Designing a nanobody against a phage lysozyme

The surface this nanobody covers is made mostly of loops, where methionine, proline, leucine and tyrosine side chains lie among polar groups such as a histidine and an asparagine. It belongs to a lysozyme from an unclassified Caudoviricetes phage, and the sequence used here may be just one domain of that protein.

Target sequence: MALLRLAKTESFDGRAVYVKTNPIAYNDAKHGVAKIVMPHTHALDAPKADAGKVYGLELNSEVEIQGRVGRFLKIKELQKGKQVYVTGNRAYIVL

Starting nanobody, 113 residues: QVQLVESGGGLVQPGRSLRLSCAASGYTISGSLVAWYRQAPGKQRELVASISSDGSTYYADSVKGRFTISRDNGKNTVYLQMNSLKPEDTAVYYCNVPDEDYWGQGTQVTVSS

Predicted structure:
């Protein structure tokens, strides 16, 4: 389910801080080379948050994306002939 | 409703230690990945350390061996123990729950002789 939160912007460059949260940002792109930006990121066996973990994706590594299912990205390289997915959350992965 | 409140920052001399706390309210953090980021003026925010729900940890190379992340689920709090502080550790430190995009307000750490 796509949830759009209104962004609250915090300034940390010597200015007063007035907001506590930012909206979750997801990748919109369906293709491209993505970079892993959070440790503990995994390739998943289904496009859902509680999916089975297939393998770990190393911080700063790159993975090619060949599609999207909702808030999840399809990894181009299949695992034993099966599609694997990764979160589209930009805290974890950035195209 | 949900708050992450960082505390424990301050001005210290090089070589000293500080312990930062990230206390959560309105949200139980025991099942969540929690990350510490820092940002110095004029620089991009960088990931410093993280702890997953299963206790697995990550540290940036610049802090490995000096910083330790831990959690106390009974107090709904995550800590960053910072030993052997250097001037380059000077920054505002933020805790974050990436899955919910919750951020604290930040706590200033200044390491200066």
């Amino acid at each position: 389910m796509a949830l759009l939160r209104l962004a609250k912007t915090e300034s940390f460059d010597g200015r007063a801080v007035y907001v506590k949260t930012n909206p979750i940002a997801y990748n919109d792109a369906k293709h491209g080379v993505a970079k892993i930006v959070m440790p503990h990121t995994h390739a998943l066996d289904a496009p859902k948050a509680d999916a089975g973990k297939v393998y770990g994706l190393e911080l700063n590594s790159e993975v090619e994306i060949q599609g999207r299912v909702g808030r999840f990205l399809k990894i181009k390289e299949l695992q034993k002939g099966k599609q694997v997915y990764v979160t589209g959350n930009r805290a974890y992965i950035v195209l | 409703q949900v708050q992450l409140v960082e505390s424990g920052g301050g001005l210290v001399q090089p070589g000293r230690s500080l312990r930062l706390s990230c206390a959560a309210s309105g949200y139980t953090i025991s099942g969540s990945l929690v990350a510490w980021y820092r940002q110095a003026p004029g620089k991009q925010r960088e990931l410093v350390a993280s702890i997953s729900s299963d206790g697995s940890t990550y540290y940036a190379d610049s802090v490995k061996g000096r910083f330790t992340i831990s959690r106390d689920n009974g107090k709904n709090t995550v800590y960053l123990q910072m030993n052997s502080l250097k001037p380059e550790d000077t920054a505002v430190y933020y805790c974050n729950v990436p899955d919910e995009d919750y951020w604290g307000q930040g706590t200033q750490v200044t390491v200066s002789s």

Every complex here is a computer model, and every binding outcome is a prediction drawn from those models. Residues are numbered sequentially along each chain, with no antibody numbering scheme.

At the start, the binder's Leu33, Ser50 and Ser52 gather around the target's His40, while its Leu47 and Tyr58 rest on the target's Pro39. The binder's CDR3 loop reaches target residues Pro23, Ile24, Met38, Asn89 and Tyr92. Each variant below makes substitutions in the binder and is compared with the parent, the best design up to that point.

1. The binder's Tyr102, in CDR3, only grazes the target's Lys20 and Thr21. Is Tyr102→Lys likely to hurt the interaction? No, predicted binding stays about the same, and the parent is kept. The lysine finds no steady partner, and the binder's Pro98 loses its packing on target Met38. The aromatic ring apparently contributes little at this edge.

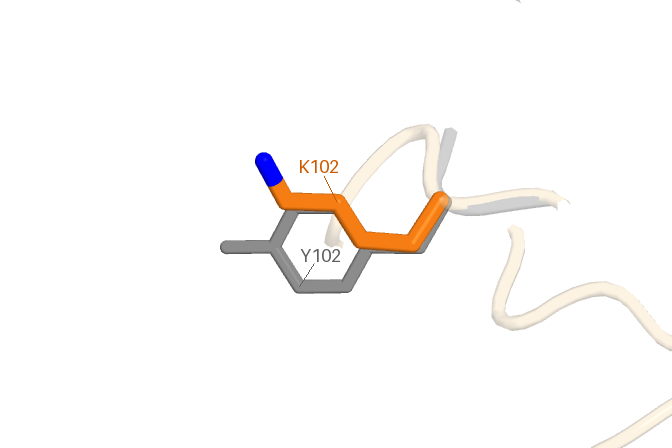
Tyr102→Lys in an overlay with no target residue near enough to draw; close-ups show the old side chain in gray, the new one in orange and target residues in blue. Throughout, dashed lines are the polar contacts of just the one model drawn; a bond that most other predictions lack is treated as absent in the text.

2. In CDR2, Ser50 hydrogen-bonds to the target's His40, and Ser56 brushes the same residue. What do Ser50→Asn and Ser56→Gln do together? They impair predicted binding, and both are dropped. The variant has no reliable placement on the target. Longer amides may fit poorly where a short hydroxyl meets the histidine, though neither substitution can be blamed individually.

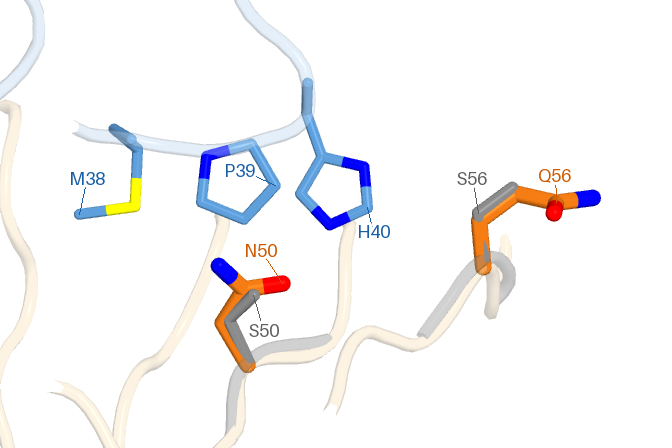
Ser50→Asn and Ser56→Gln in an overlay with target Met38, Pro39 and His40.

3. Leu33, in CDR1, lies against the target's Met38 and His40. Does Leu33→Ile cost us anything? No, it gains predicted binding, and this variant becomes the parent. The binder shifts, with Ile33 now touching target His40 and Tyr92. Its Pro98 gives up a backbone hydrogen bond to target Asn89, and its Asp101 leaves target Ile24. Isoleucine is just as hydrophobic as leucine but branches closer to the backbone, a shape that may fit better between the two rings.

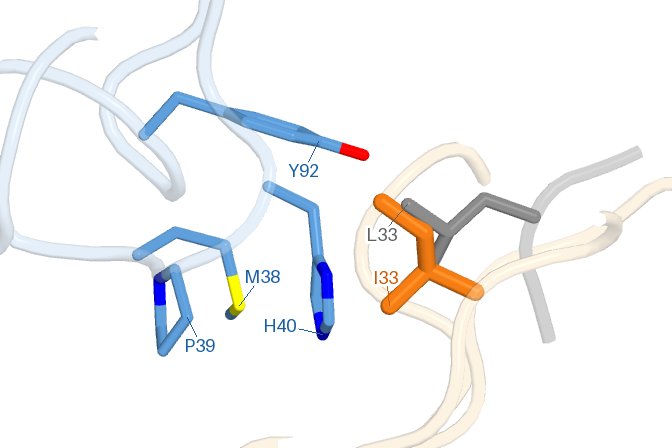
Leu33→Ile with target Met38, Pro39, His40 and Tyr92.

4. Thr57, in CDR2, makes only glancing contact with the target's His40. Would swapping in Thr57→Ile be an upgrade? No, the prediction is more of a wash, so threonine stays. The binder moves somewhat, but isoleucine also just skims the histidine, probably leaving little chance to bury its extra hydrophobic surface.

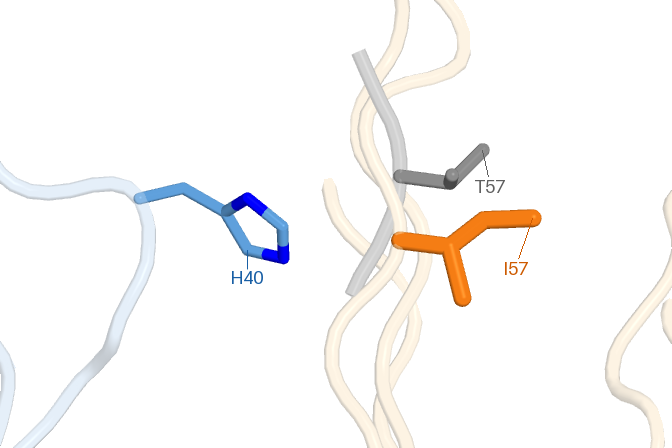
Thr57→Ile beside target His40.

5. Ile33 sits against the target's His40 and Tyr92, and Ser52 in CDR2 also touches His40. Are Ile33→Glu and Ser52→Thr likely to hurt? Yes, predicted binding is far worse, and the pair is discarded. No convincing complex emerges. Burying a carboxylate in place of a hydrocarbon could be costly, as could adding a methyl group beside the histidine, and this variant cannot separate the two.

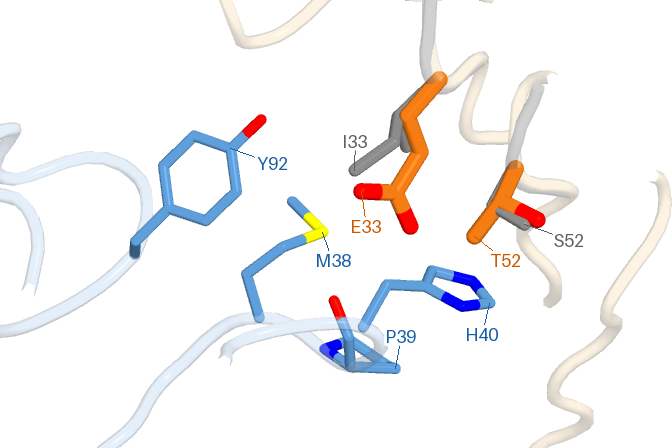
Ile33→Glu and Ser52→Thr in an overlay with target Met38, Pro39, His40 and Tyr92.

6. Thr28 in CDR1 has no steady contact, and Glu100 in CDR3 grazes the target's Ile24. What do Thr28→Asn and Glu100→Gly do? They leave predicted binding essentially unchanged, and the parent stands. Asn28 also has no partner, and Gly100 remains at the fringe of target Ile24. The binder shifts and its Asp99 stops packing on target Tyr92. Neither original side chain appears to supply an essential contact.

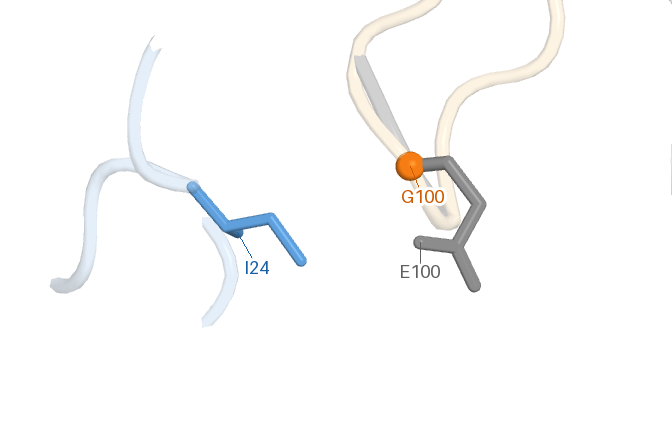
Glu100→Gly in an overlay with target Ile24.

7. Asp54 in CDR2 has no lasting partner, while Asp99 in CDR3 both hydrogen-bonds to and leans on the target's Tyr92. Do Asp54→Glu and Asp99→Trp cost anything? No, modelled binding improves, and both go into the new parent. With the binder repositioned, Glu54 forms a salt bridge to target Lys53. Trp99 spreads over target Ala49, Thr87 and Tyr92, and its backbone hydrogen-bonds to target Asn89. Glutamate's extra reach and tryptophan's broad ring are both plausible reasons, but they arrive together and neither can take the credit alone.

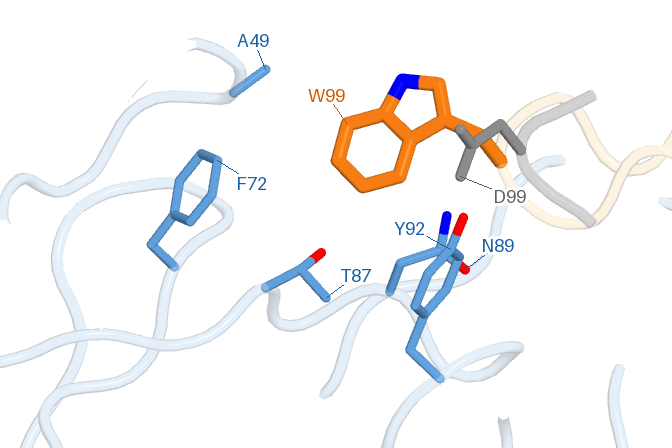
Asp99→Trp with target Ala49, Phe72, Thr87, Asn89 and Tyr92.

8. Ile33 contacts the target's His40 and Tyr92, while Trp99 engages its Ala49, Thr87, Asn89 and Tyr92. Would Ile33→Pro with Trp99→Asp be an upgrade? No, it is a large predicted downgrade, and neither is kept. In the shifted complex, Pro33 hardly reaches either ring. Asp99 recovers its hydrogen bond to target Tyr92 but lacks the tryptophan's other contacts. Thinner packing at both positions may be responsible, and proline could also distort the binder's backbone.

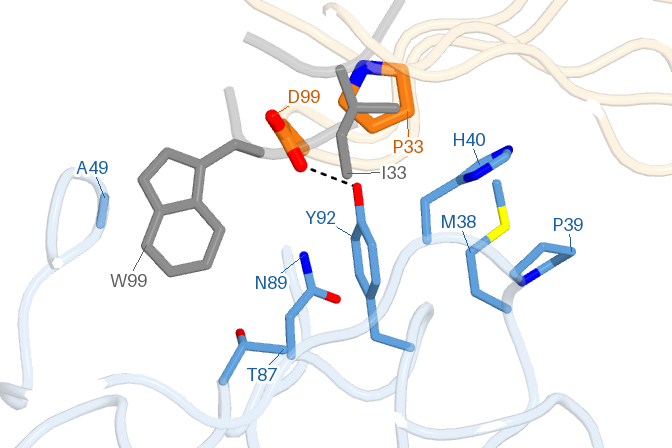
Trp99→Asp and Ile33→Pro with target Met38, Pro39, His40, Ala49, Thr87, Asn89 and Tyr92.

9. Asp101, in CDR3, now rests against the target's Asn22. Is Asp101→Asn likely to hurt the interaction? No, it is predicted to help, and the variant takes over as parent. Asn101 hydrogen-bonds to the backbone of target Pro23. Proline's backbone offers a carbonyl but no NH, so its partner must be a donor. Asparagine provides one with almost the same shape as aspartate, which likely explains the gain.

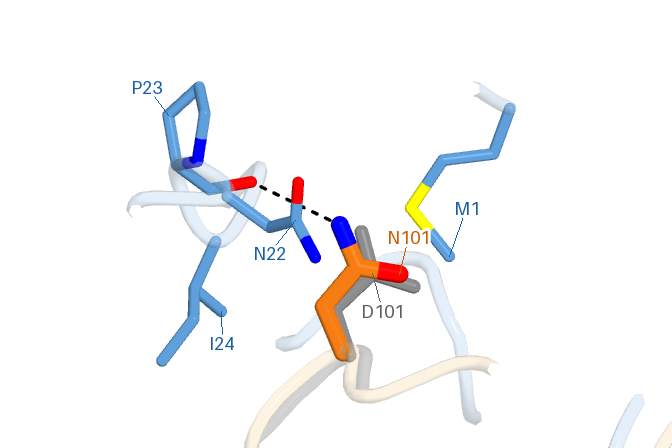
Asp101→Asn in an overlay with target Met1, Asn22, Pro23 and Ile24.

10. Glu54 holds the salt bridge to the target's Lys53. What does Glu54→Tyr do? It severely impairs predicted binding, so glutamate stays. The model can no longer place the binder with confidence. Tyrosine cannot form the charge pair, but earlier designs with Asp54 docked without one, so the ring's bulk may be part of the problem.

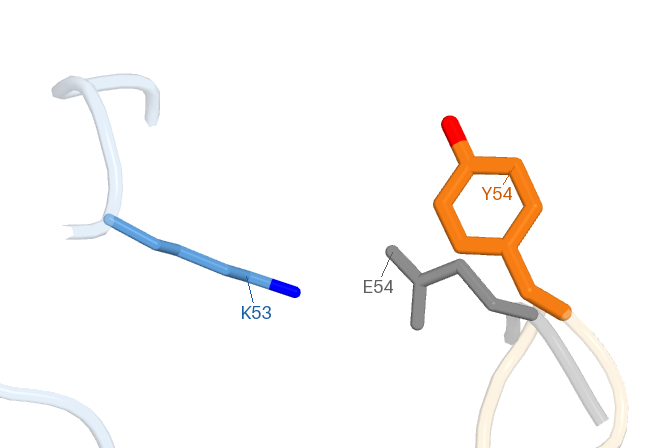
Glu54→Tyr in an overlay with target Lys53.

11. Tyr58, in CDR2, lies on the target's Pro39 and Leu59. Does Tyr58→His cost us anything? No, predicted binding holds, though with no gain the parent is retained. His58 keeps the Pro39 contact but not the one with Leu59, and the binder's Trp103 picks up target Ala2. A smaller ring seems sufficient to cover the proline.

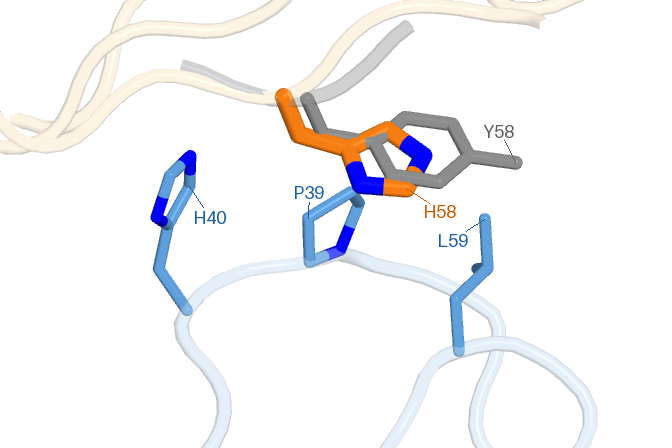
Tyr58→His with target Pro39, His40 and Leu59.

12. Ser52 nestles against the target's His40. Suppose we swap in Ser52→Tyr: is that an upgrade? No, it is a steep predicted downgrade, and serine remains. The variant finds no dependable binding position. A large ring probably has no room in a space that serine already fills.

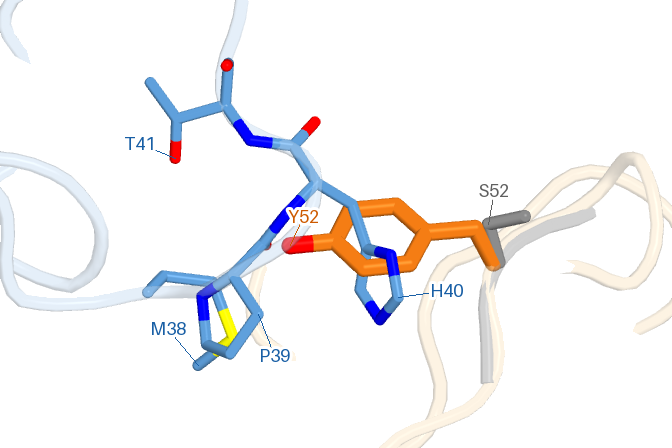
Ser52→Tyr in an overlay with target Met38, Pro39, His40 and Thr41.

13. Is Ser52→Val, a smaller change at that same contact with target His40, likely to hurt? Yes, predicted binding is again far worse, and the variant is set aside. Valine still touches the histidine, but the binder shifts and its Glu54 loses the salt bridge to target Lys53. Even a little branching may push CDR2 out of place, which would also fit the earlier variant containing Thr52.

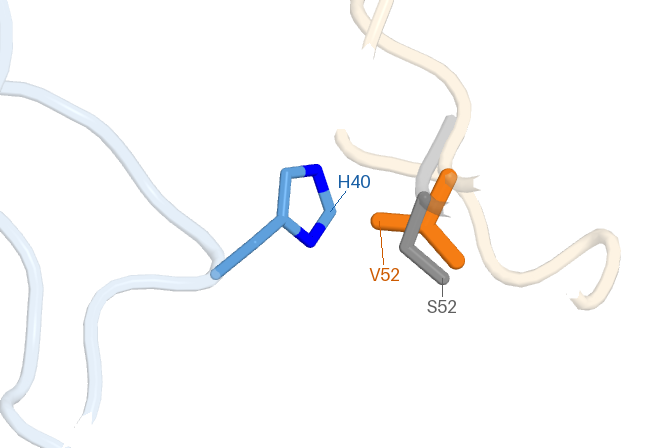
Ser52→Val beside target His40.

14. Back in CDR1, Ile33 packs on the target's His40 and Tyr92. What does Ile33→Arg do? It sharply weakens predicted binding, and isoleucine is kept. No trustworthy arrangement of the complex appears. A long, charged side chain is probably hard to accommodate in a spot that seems to suit a compact hydrophobic one.

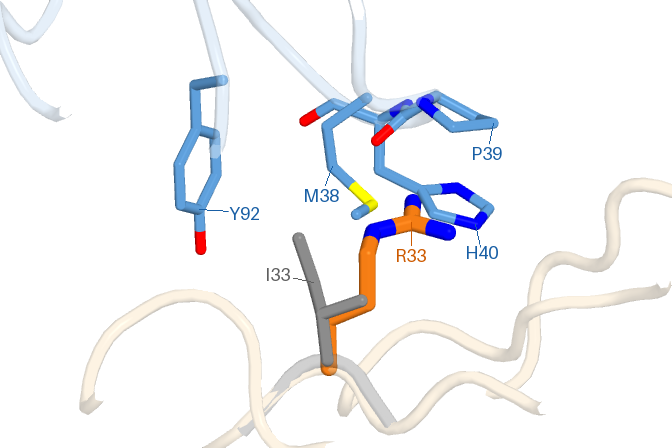
Ile33→Arg in an overlay with target Met38, Pro39, His40 and Tyr92.

15. Trp99 covers the target's Ala49, Thr87 and Tyr92, with a backbone hydrogen bond to its Asn89. Does Trp99→Ala cost anything? No, computed binding is about level, and the parent carries on with tryptophan. Alanine loses the Ala49 and Thr87 contacts but preserves the packing on Tyr92 and the bond to Asn89. Those shared features may matter more than the large ring, whose broad footprint looks dispensable in this parent.

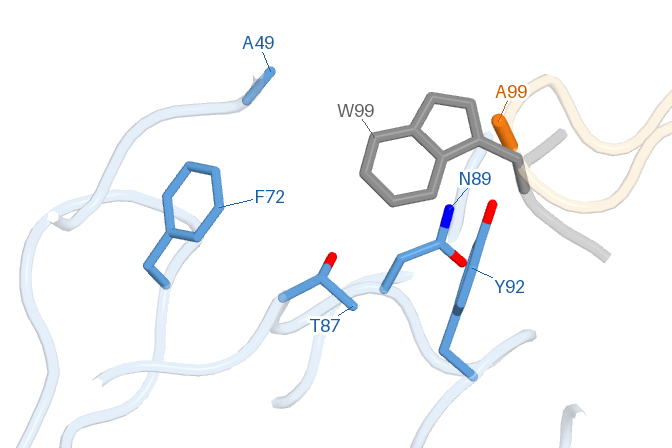
Trp99→Ala with target Ala49, Phe72, Thr87, Asn89 and Tyr92.

16. Asn101 donates a hydrogen bond to the backbone of the target's Pro23. Would Asn101→Thr be an upgrade? No, the model makes it a major downgrade, so asparagine stays. The binder shifts, and threonine rests on target Asn22 without the bond. Its hydroxyl can donate too, but it sits closer to the main chain and probably cannot reach the carbonyl.

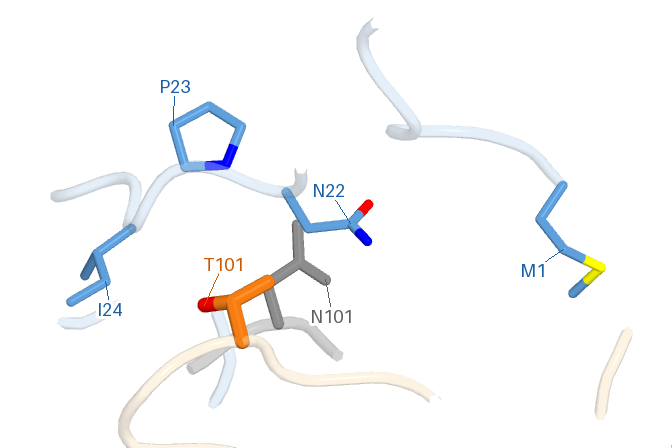
Asn101→Thr with target Met1, Asn22, Pro23 and Ile24.

17. Thr57 still only brushes the target's His40. Is Thr57→Ile likely to hurt in the present parent? No, the predicted interaction stays much the same, and the substitution is again left out. Isoleucine makes the same marginal contact. A matching result in two parents suggests that this position is peripheral.

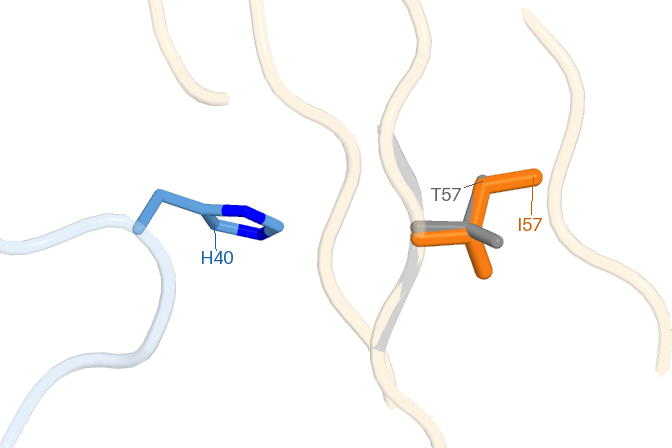
Thr57→Ile next to target His40.

18. Glu100 lightly touches the target's Asn22 and Ile24. What does Glu100→Thr do? It greatly impairs predicted binding, and the parent is unchanged. The binder has no well-defined placement. The contacts do not explain this, especially since glycine was tolerated here in an earlier variant. One possibility is that a branched side chain disturbs the loop between binder residues 99 and 101.

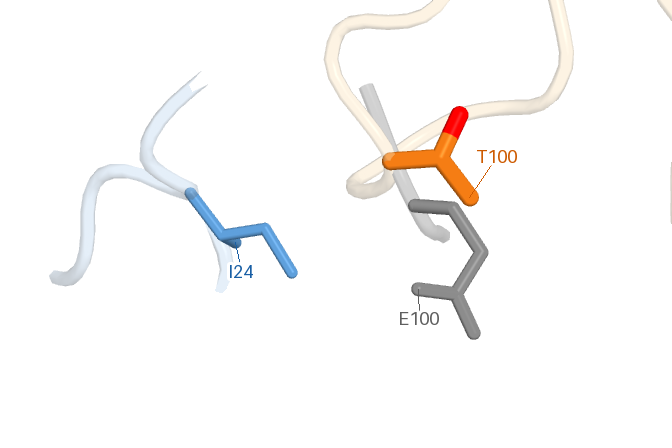
Glu100→Thr in an overlay with target Ile24.

19. Ile33 contacts the target's His40 and Tyr92, and Asn101 bonds to the backbone of its Pro23. Do Ile33→Leu and Asn101→Asp, both returns to starting residues, cost anything? Yes, predicted binding falls a long way, and neither is adopted. The binder shifts, Leu33 goes back to target Met38 and His40, and Asp101 merely grazes target Lys20 and Ile24. The loss agrees with the separate gains seen earlier at these positions, though its split between them is unknown.

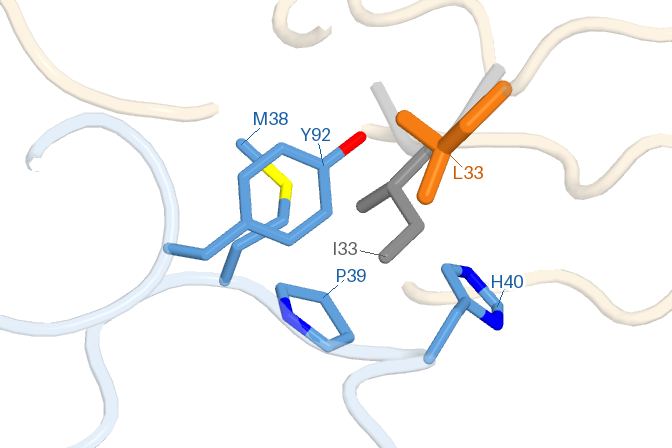
Ile33→Leu with target Met38, Pro39, His40 and Tyr92.

The best design overall is variant 9, which carries Leu33→Ile, Asp54→Glu, Asp99→Trp and Asp101→Asn. Its predicted binding is far better than that of the starting nanobody, and its interface is modelled with confidence.

Final nanobody: QVQLVESGGGLVQPGRSLRLSCAASGYTISGSIVAWYRQAPGKQRELVASISSEGSTYYADSVKGRFTISRDNGKNTVYLQMNSLKPEDTAVYYCNVPWENYWGQGTQVTVSS

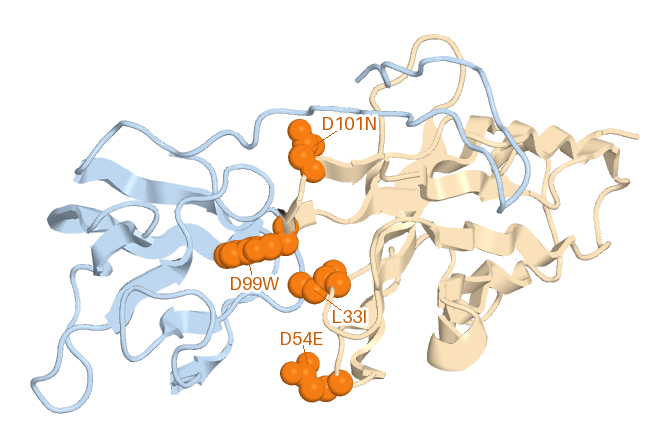
The whole final complex, with the target in pale blue, the binder in pale orange and side chains that differ from the start as orange spheres.

So what does this target want? Around its His40, the predictions favor a close fit: a compact hydrophobic isoleucine at binder position 33, reaching target Tyr92 as well, and small serines at 50 and 52. Beside these, binder Leu47 and a ring at 58, either tyrosine or histidine, cover target Pro39, while glutamate at 54 pairs with target Lys53.

In CDR3, the favored design rests Pro98 on target Met38 and Tyr92. Binder position 99 packs on that tyrosine and bonds through its backbone to target Asn89, which tryptophan and alanine both manage. Position 101 does best with asparagine as a donor to the backbone of target Pro23. Nearby, the framework's Trp103 touches target Met1.

Binder positions 28, 57 and 102 tolerate the substitutions tried but show no predicted gain. The models argue against charge or proline at 33, anything larger than serine at 52, enlarging 50 and 56 together, tyrosine at 54, threonine at 100, and aspartate or threonine at 101.